A minibinder against 4-hydroxy-tetrahydrodipicolinate synthase

The starting design was a 77-residue minibinder that sat against a largely helical face of 4-hydroxy-tetrahydrodipicolinate synthase from Ruminococcus sp. All structures and effects described here are a model's predictions, plausible but never measured.

Target sequence: MGGKGVISVLSNVVPRKTAEICRRFFAGDFAGSRRLQYELLPLVGALFSEVNPIPVKAGMAKLGFCENYLRLPLVPMDEQKAEVLYDLMRKQGCFEGVQV

Starting binder sequence: SPFYNAFLVFLAYDPDDDGEPVLMIYIALDEDGRYNVWVLDRDENEYFISTEDSLYDAVREADRVAEDNGARLLFLV

The binder's fifth strand ran across the site, with R72 and L74 against an aromatic patch formed by target F25, F26 and F30, and F75 among target L10, I21 and V44. The backbone at L73 and F75 hydrogen-bonded to target Q37. The binder's first helix covered target Y38 and L41 and offered D63 and E67 to target R34, while F7 and L8, near the N-terminus, reached target F48 and V44.

Each variant was compared with the template, the best design up to that point. Below, residues belong to the binder unless assigned to the target.

The L55V+Y56P+V59A+F75Y variant was predicted to lose much of its affinity. The model could not place it reliably, so its new contacts were unknown. The first three replacements trimmed the helix face covering target Y38 and L41, with proline also liable to distort the backbone, while Y75 brought a hydroxyl to a mostly nonpolar site. Any of them could have been responsible.

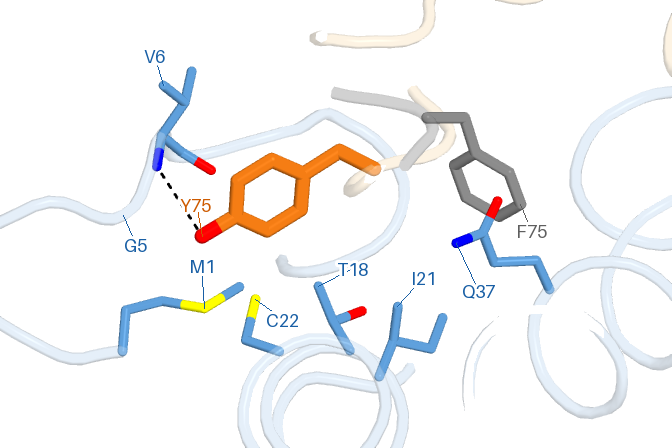
F75Y with target V6, I21 and Q37, showing the old side chain in gray, the new one in orange and target residues in blue. These views use one predicted model apiece and draw its polar contacts as dashes; the description keeps to bonds found in a majority of the models.

F7Y+V59T+E67P+F75L sharply lowered predicted binding and left no dependable pose. Proline removed the carboxylate that had paired with target R34 and probably strained the helix. T59 put a hydroxyl where valine had met target Y38 and L41, Y7 added another near target F48, and L75 offered less surface than the original ring.

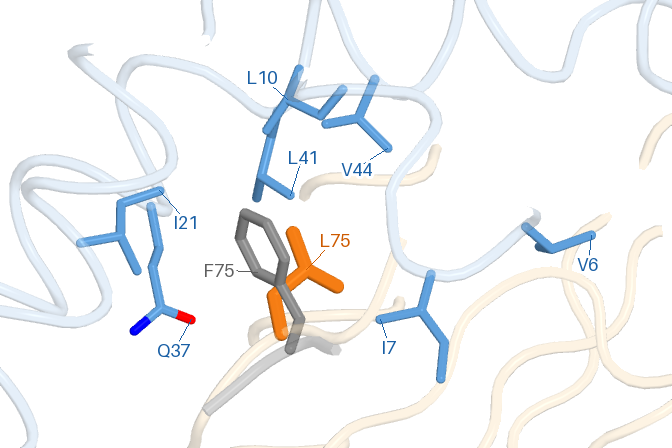
F75L with target L10, I21, L41 and V44.

With L73W+L74E applied, modelled binding was greatly reduced, and the binder's position became uncertain. L74 had nestled against target C22, F25 and F26, where a carboxylate would presumably be costly to bury. The bulky tryptophan may also have disturbed the neighboring backbone hydrogen bond to target Q37.

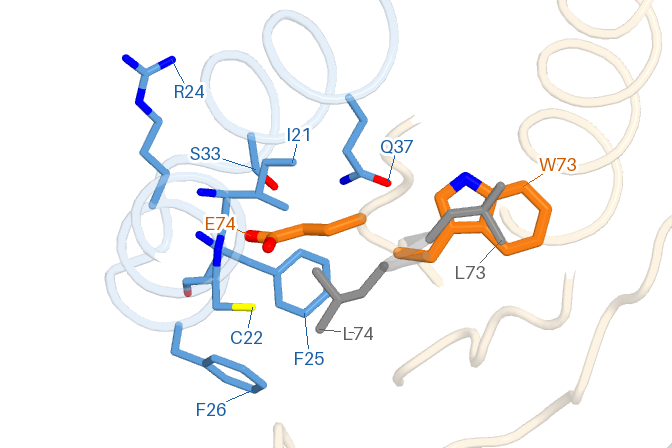
L73W and L74E, overlaid on the template's pose, with target C22, F25, F26 and Q37.

The L76K variant gained predicted affinity and became the template. Leucine, in the loop after the fifth strand, had only grazed target G5 and V6. With lysine there, the main chain hydrogen-bonded to the backbone of target V6 and I7, and both F10 and L73 came against target R34. Since the new bonds involved backbone atoms, lysine probably helped indirectly, perhaps by favoring solvent and letting the tail settle alongside the target chain.

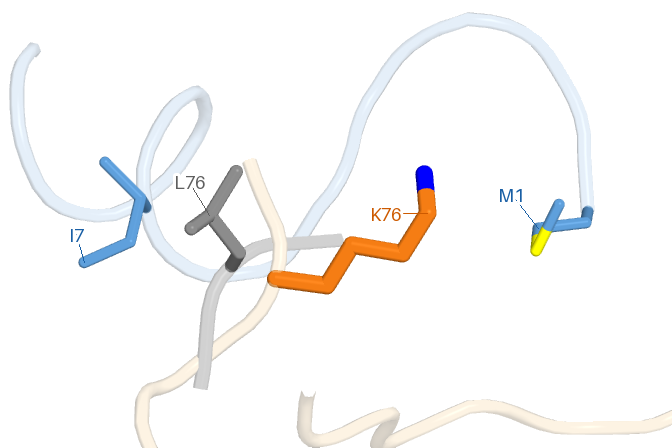
L76K with target M1 and I7.

Here L8N+L55R+R72H+L74A lowered computed binding severely, with no convincing placement. Polar side chains replaced the leucines touching target V6 and L41, while the shorter H72 and A74 offered less reach toward the aromatic patch. Nonpolar contact was probably weakened in several places at once.

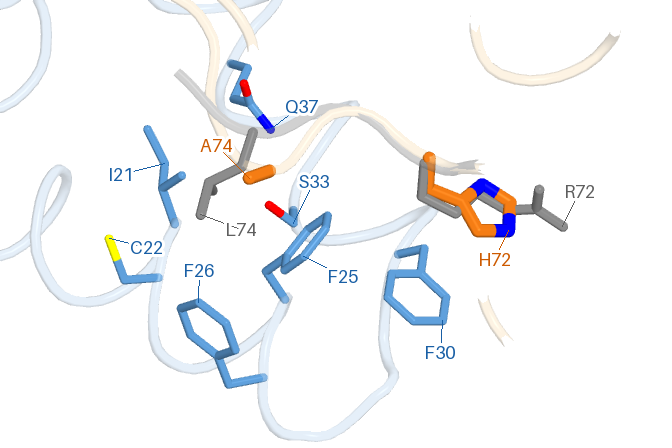
R72H and L74A, superimposed on the template's pose, with target F25, F26 and F30.

With V9A+Y13F+D63E+K76L applied, predicted binding was much reduced. Position 9 had no consistent target contact before or after, F13 still met target F25, and E63 kept the salt bridge to target R34 and the hydrogen bond to target Y38. Restoring leucine at 76, however, exchanged the backbone bonds for a simple contact with target G5. F10 and L73 also lost touch with target R34, and the like-charged R60 drew close to it. The reversion was the likeliest culprit, though it did not act alone.

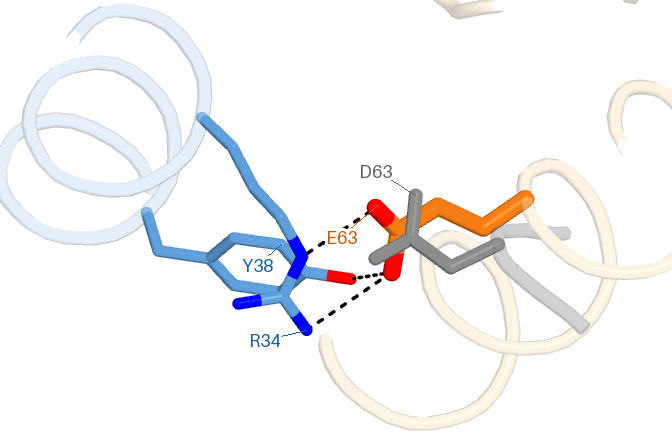
D63E with target R34 and Y38.

The Y56H variant suffered a large loss of predicted affinity and could not be docked with any certainty. Tyrosine had rested against target Y38. Histidine is smaller and more polar, and this lone replacement suggested that the helix needed a broad aromatic surface there.

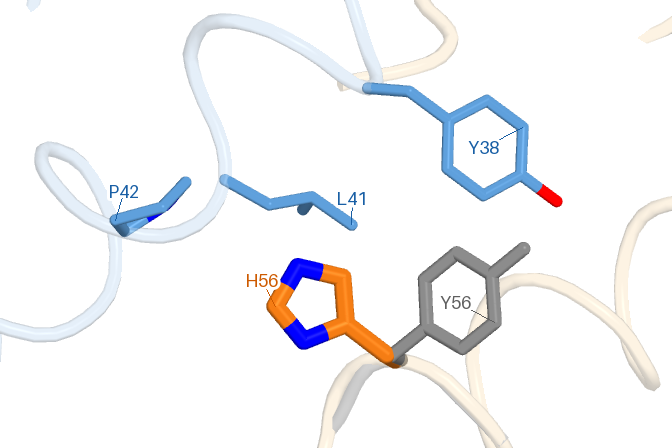
Y56H, overlaid on the template's pose, with target Y38, L41 and P42.

Here L8A+R60L+L73A+K76R markedly lowered expected binding. The alanines removed side chains that had touched target V6 and R34, whereas R60 had only brushed target Y38. Arginine preserved the charge at 76, but without a trustworthy pose there was no telling whether the backbone bonds survived.

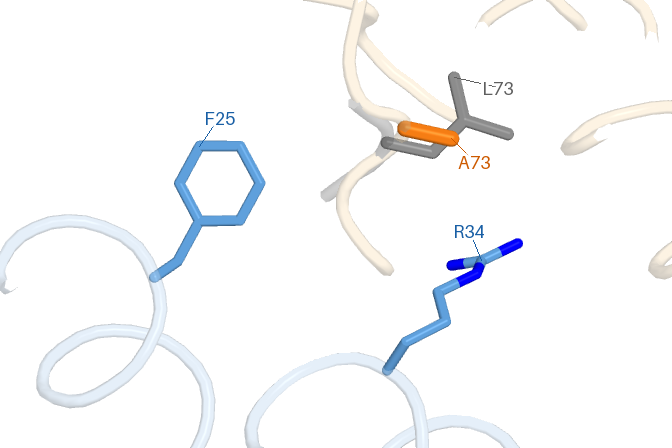
L73A, placed on the template's pose, with target F25 and R34.

With Y13K+L74I applied, modelled binding fell steeply and the pose was unresolved. Both original residues had leaned on target F25, and L74 on target F26 as well. Lysine gave up an aromatic ring, and isoleucine, branching nearer the backbone, may have fitted the patch less well than leucine.

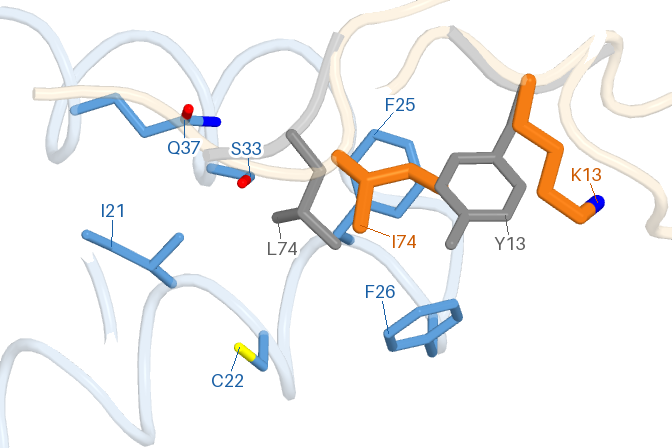
Y13K and L74I, superimposed on the template's pose, with target F25 and F26.

The Y56D+V59I+D63Q+L74I variant was predicted to bind far more weakly, with no settled orientation. Three replacements surrounded target Y38: D56 discarded the ring, I59 added bulk, and neutral Q63 could no longer form a salt bridge with target R34. Their effects could not be separated from that of L74I.

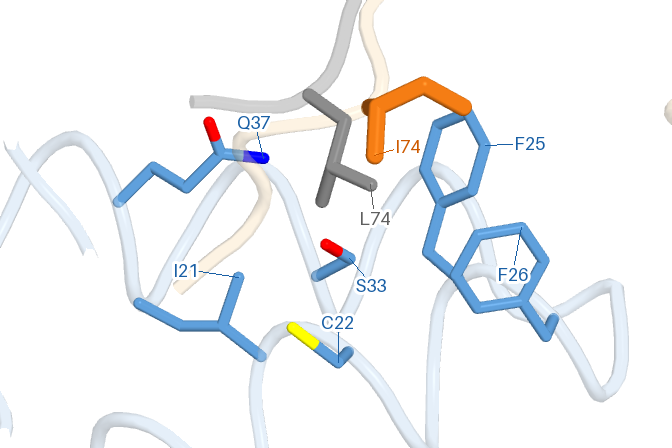
L74I, overlaid on the template's pose, with target C22, F25 and F26.

K76I on its own lowered predicted binding substantially. Isoleucine made a side-chain contact with target I7, but the backbone bonds to target V6 and I7 disappeared, as did the contact between F10 and target R34. Like leucine, it apparently supported a tail arrangement in which nonpolar contact was a poor substitute for main-chain pairing.

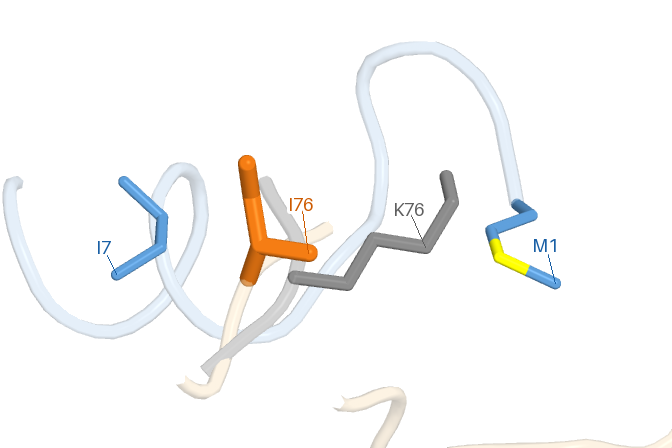
K76I with target M1 and I7.

With F75S applied, computed binding was drastically reduced, and no credible complex emerged. In the template, F75 lay among target V6, I7, L10, I21, Q37 and L41. Serine could in principle keep the backbone bond to target Q37, but would leave this hydrophobic pocket largely empty, which pointed to the ring as an anchor.

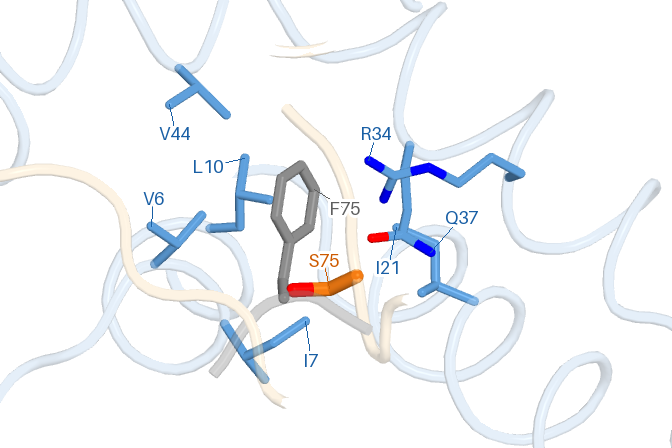
F75S, placed on the template's pose, with target V6, I7, L10, I21 and Q37.

The F7P+V59A variant gained predicted affinity and was carried forward as the template. P7 gave up the phenylalanine's contact with target F48 and only skimmed target M1, while L8 shifted from target V6 to V44. A59 lost valine's contact with target L41 but stayed against target Y38, now hydrogen-bonding to it through the backbone. The smaller side chain may have let the helix sit closer, although proline could equally have helped by reshaping the loop. Evidently V59A, also present in the first variant, could be tolerated in different company.

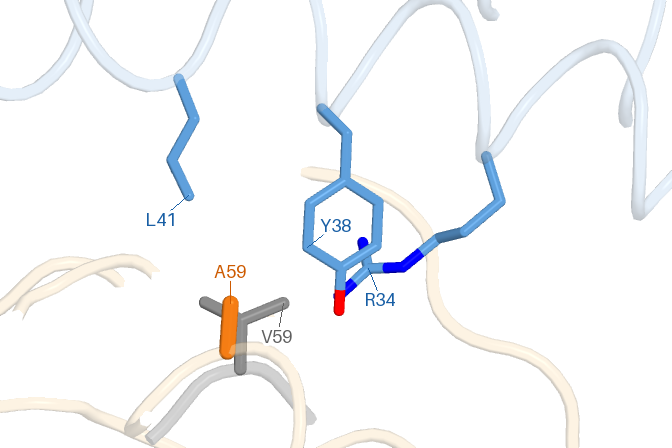
V59A with target R34, Y38 and L41.

Here F10I+R60D+L74I+V77I strongly lowered predicted binding, leaving the placement in doubt. F10 and V77 had made only glancing contacts, near target R34 and I7 respectively. R60D reversed a charge beside target Y38, and L74I again altered the fit to target F25 and F26. Isoleucine at 74 had now accompanied three large losses, though never as a single replacement.

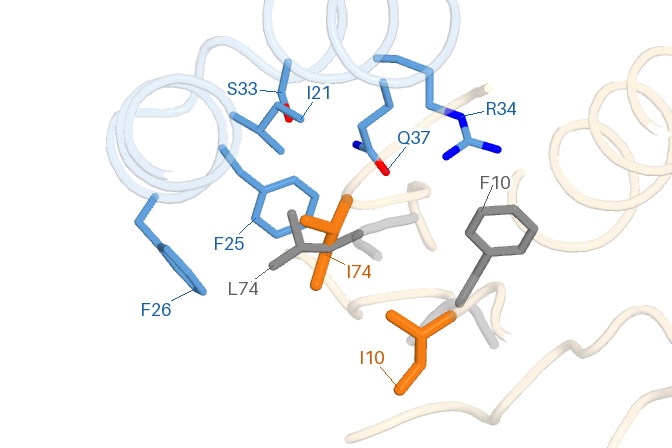
F10I and L74I, overlaid on the template's pose, with target F25, F26, R34 and Q37.

With F10N+L55S+A59M+V77L applied, expected binding was far weaker, and the model found no reliable arrangement. Serine removed the leucine covering target L41, and methionine may have crowded the close approach of position 59 to target Y38. The other two replacements fell at marginal contacts, although a polar N10 could have unsettled the first strand.

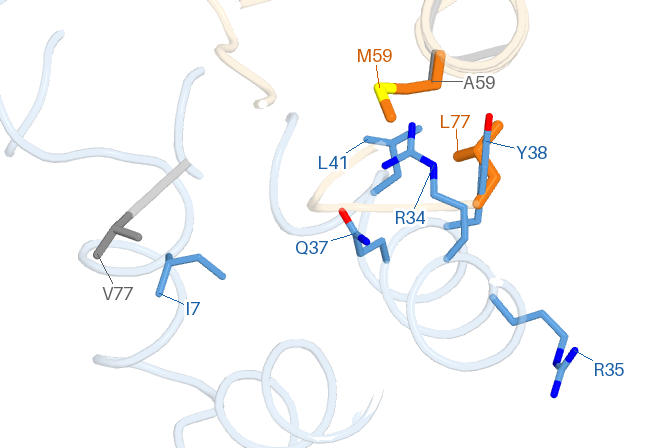
A59M and V77L, superimposed on the template's pose, with target I7, Y38 and L41.

The P7F+A59I+R72E+K76P variant lost a great deal of predicted affinity and had no well-defined pose. It restored bulk at 7 and 59 and put an acid where arginine had lain against target F25 and F30. Proline also lacks an amide hydrogen, so it probably interfered with the backbone pairing between position 76 and target V6 and I7.

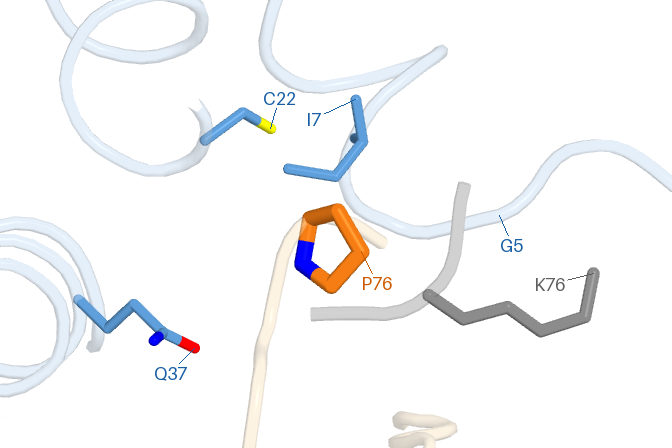
K76P, placed on the template's pose, with target G5 and I7.

Here N5S+L55Q lowered modelled binding considerably, and the docking was ambiguous. N5 had touched target F48 and hydrogen-bonded to its backbone, which the shorter serine might not reach. Glutamine set a polar amide against target L41, where leucine had been a natural match. Either change could have contributed.

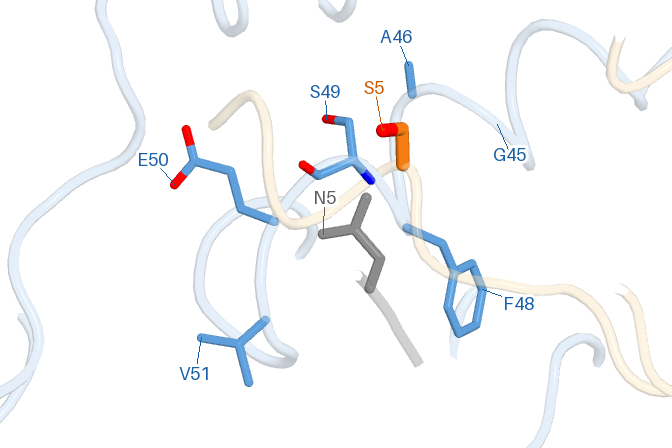
N5S, overlaid on the template's pose, with target F48, S49 and E50.

With N5G+L8V+V9A+F10L applied, predicted binding was enhanced, and the variant became the template. G5 surrendered the asparagine's hydrogen bond and merely skirted target residues F48 to V51, but neighboring A6 gained a backbone-to-backbone bond with target F48. V8 retained the contacts with target V44 and F48, A9 traded contact with target M1 for a light touch on target V6, and L10 stayed marginal beside target R34 and Q37. Glycine's flexibility may have permitted the new bond, though no replacement could be credited individually. The gain also suggested that the asparagine's own bond was dispensable.

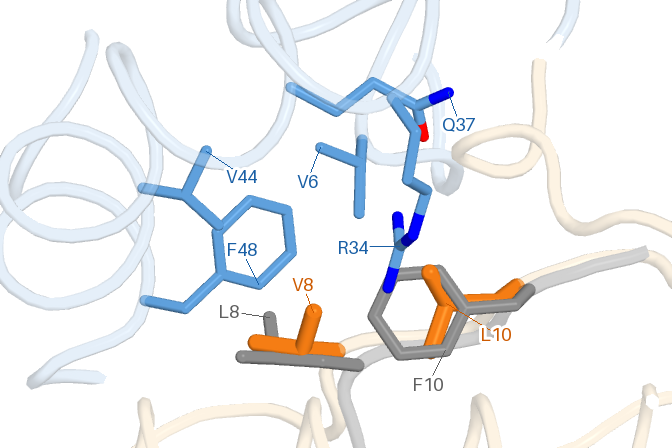
L8V and F10L with target R34, Q37, V44 and F48.

That variant was the best overall. It carried N5G+F7P+L8V+V9A+F10L+V59A+L76K, had a confidently modelled interface, and was predicted to bind far better than the starting design.

Final binder sequence: SPFYGAPVALLAYDPDDDGEPVLMIYIALDEDGRYNVWVLDRDENEYFISTEDSLYDAAREADRVAEDNGARLLFKV

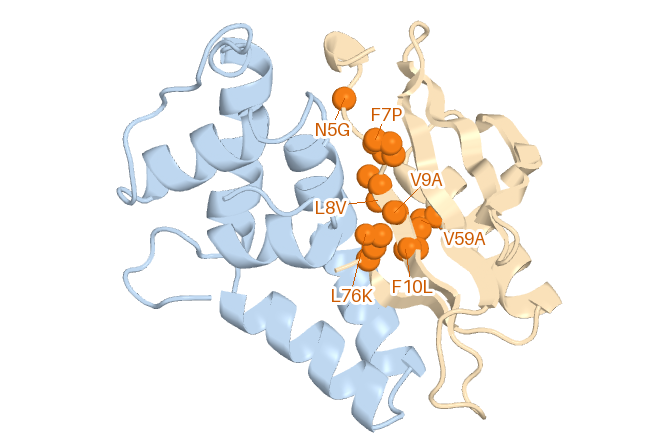
The final complex, with the target in pale blue, the binder in pale orange and side chains that differ from the start as orange spheres.

Taken together, the predictions favored a hydrophobic center secured by backbone hydrogen bonds. The clearest preferences, from single replacements, were phenylalanine at 75 for the pocket around target L10 and I21, tyrosine at 56 against target Y38, and lysine at 76, where the main chain paired with target V6 and I7. Serine at 75, histidine at 56, and leucine or isoleucine at 76 were all disfavored.

The remaining preferences rested on combined replacements and were less certain. The favored designs kept Y13, R72 and L74 on the target's aromatic patch, L55 on target L41, and an acid at 63 for target R34, along with the fifth strand's backbone bonds to target Q37. The best also had a small residue at 59, close to target Y38, and a trimmed N-terminal segment in which A6 bonded to target F48 and V8 covered target V44. On these predictions, a designer should avoid polar or charged groups at 55 and 74, large side chains at 59, and prolines in the interface helix or at 76.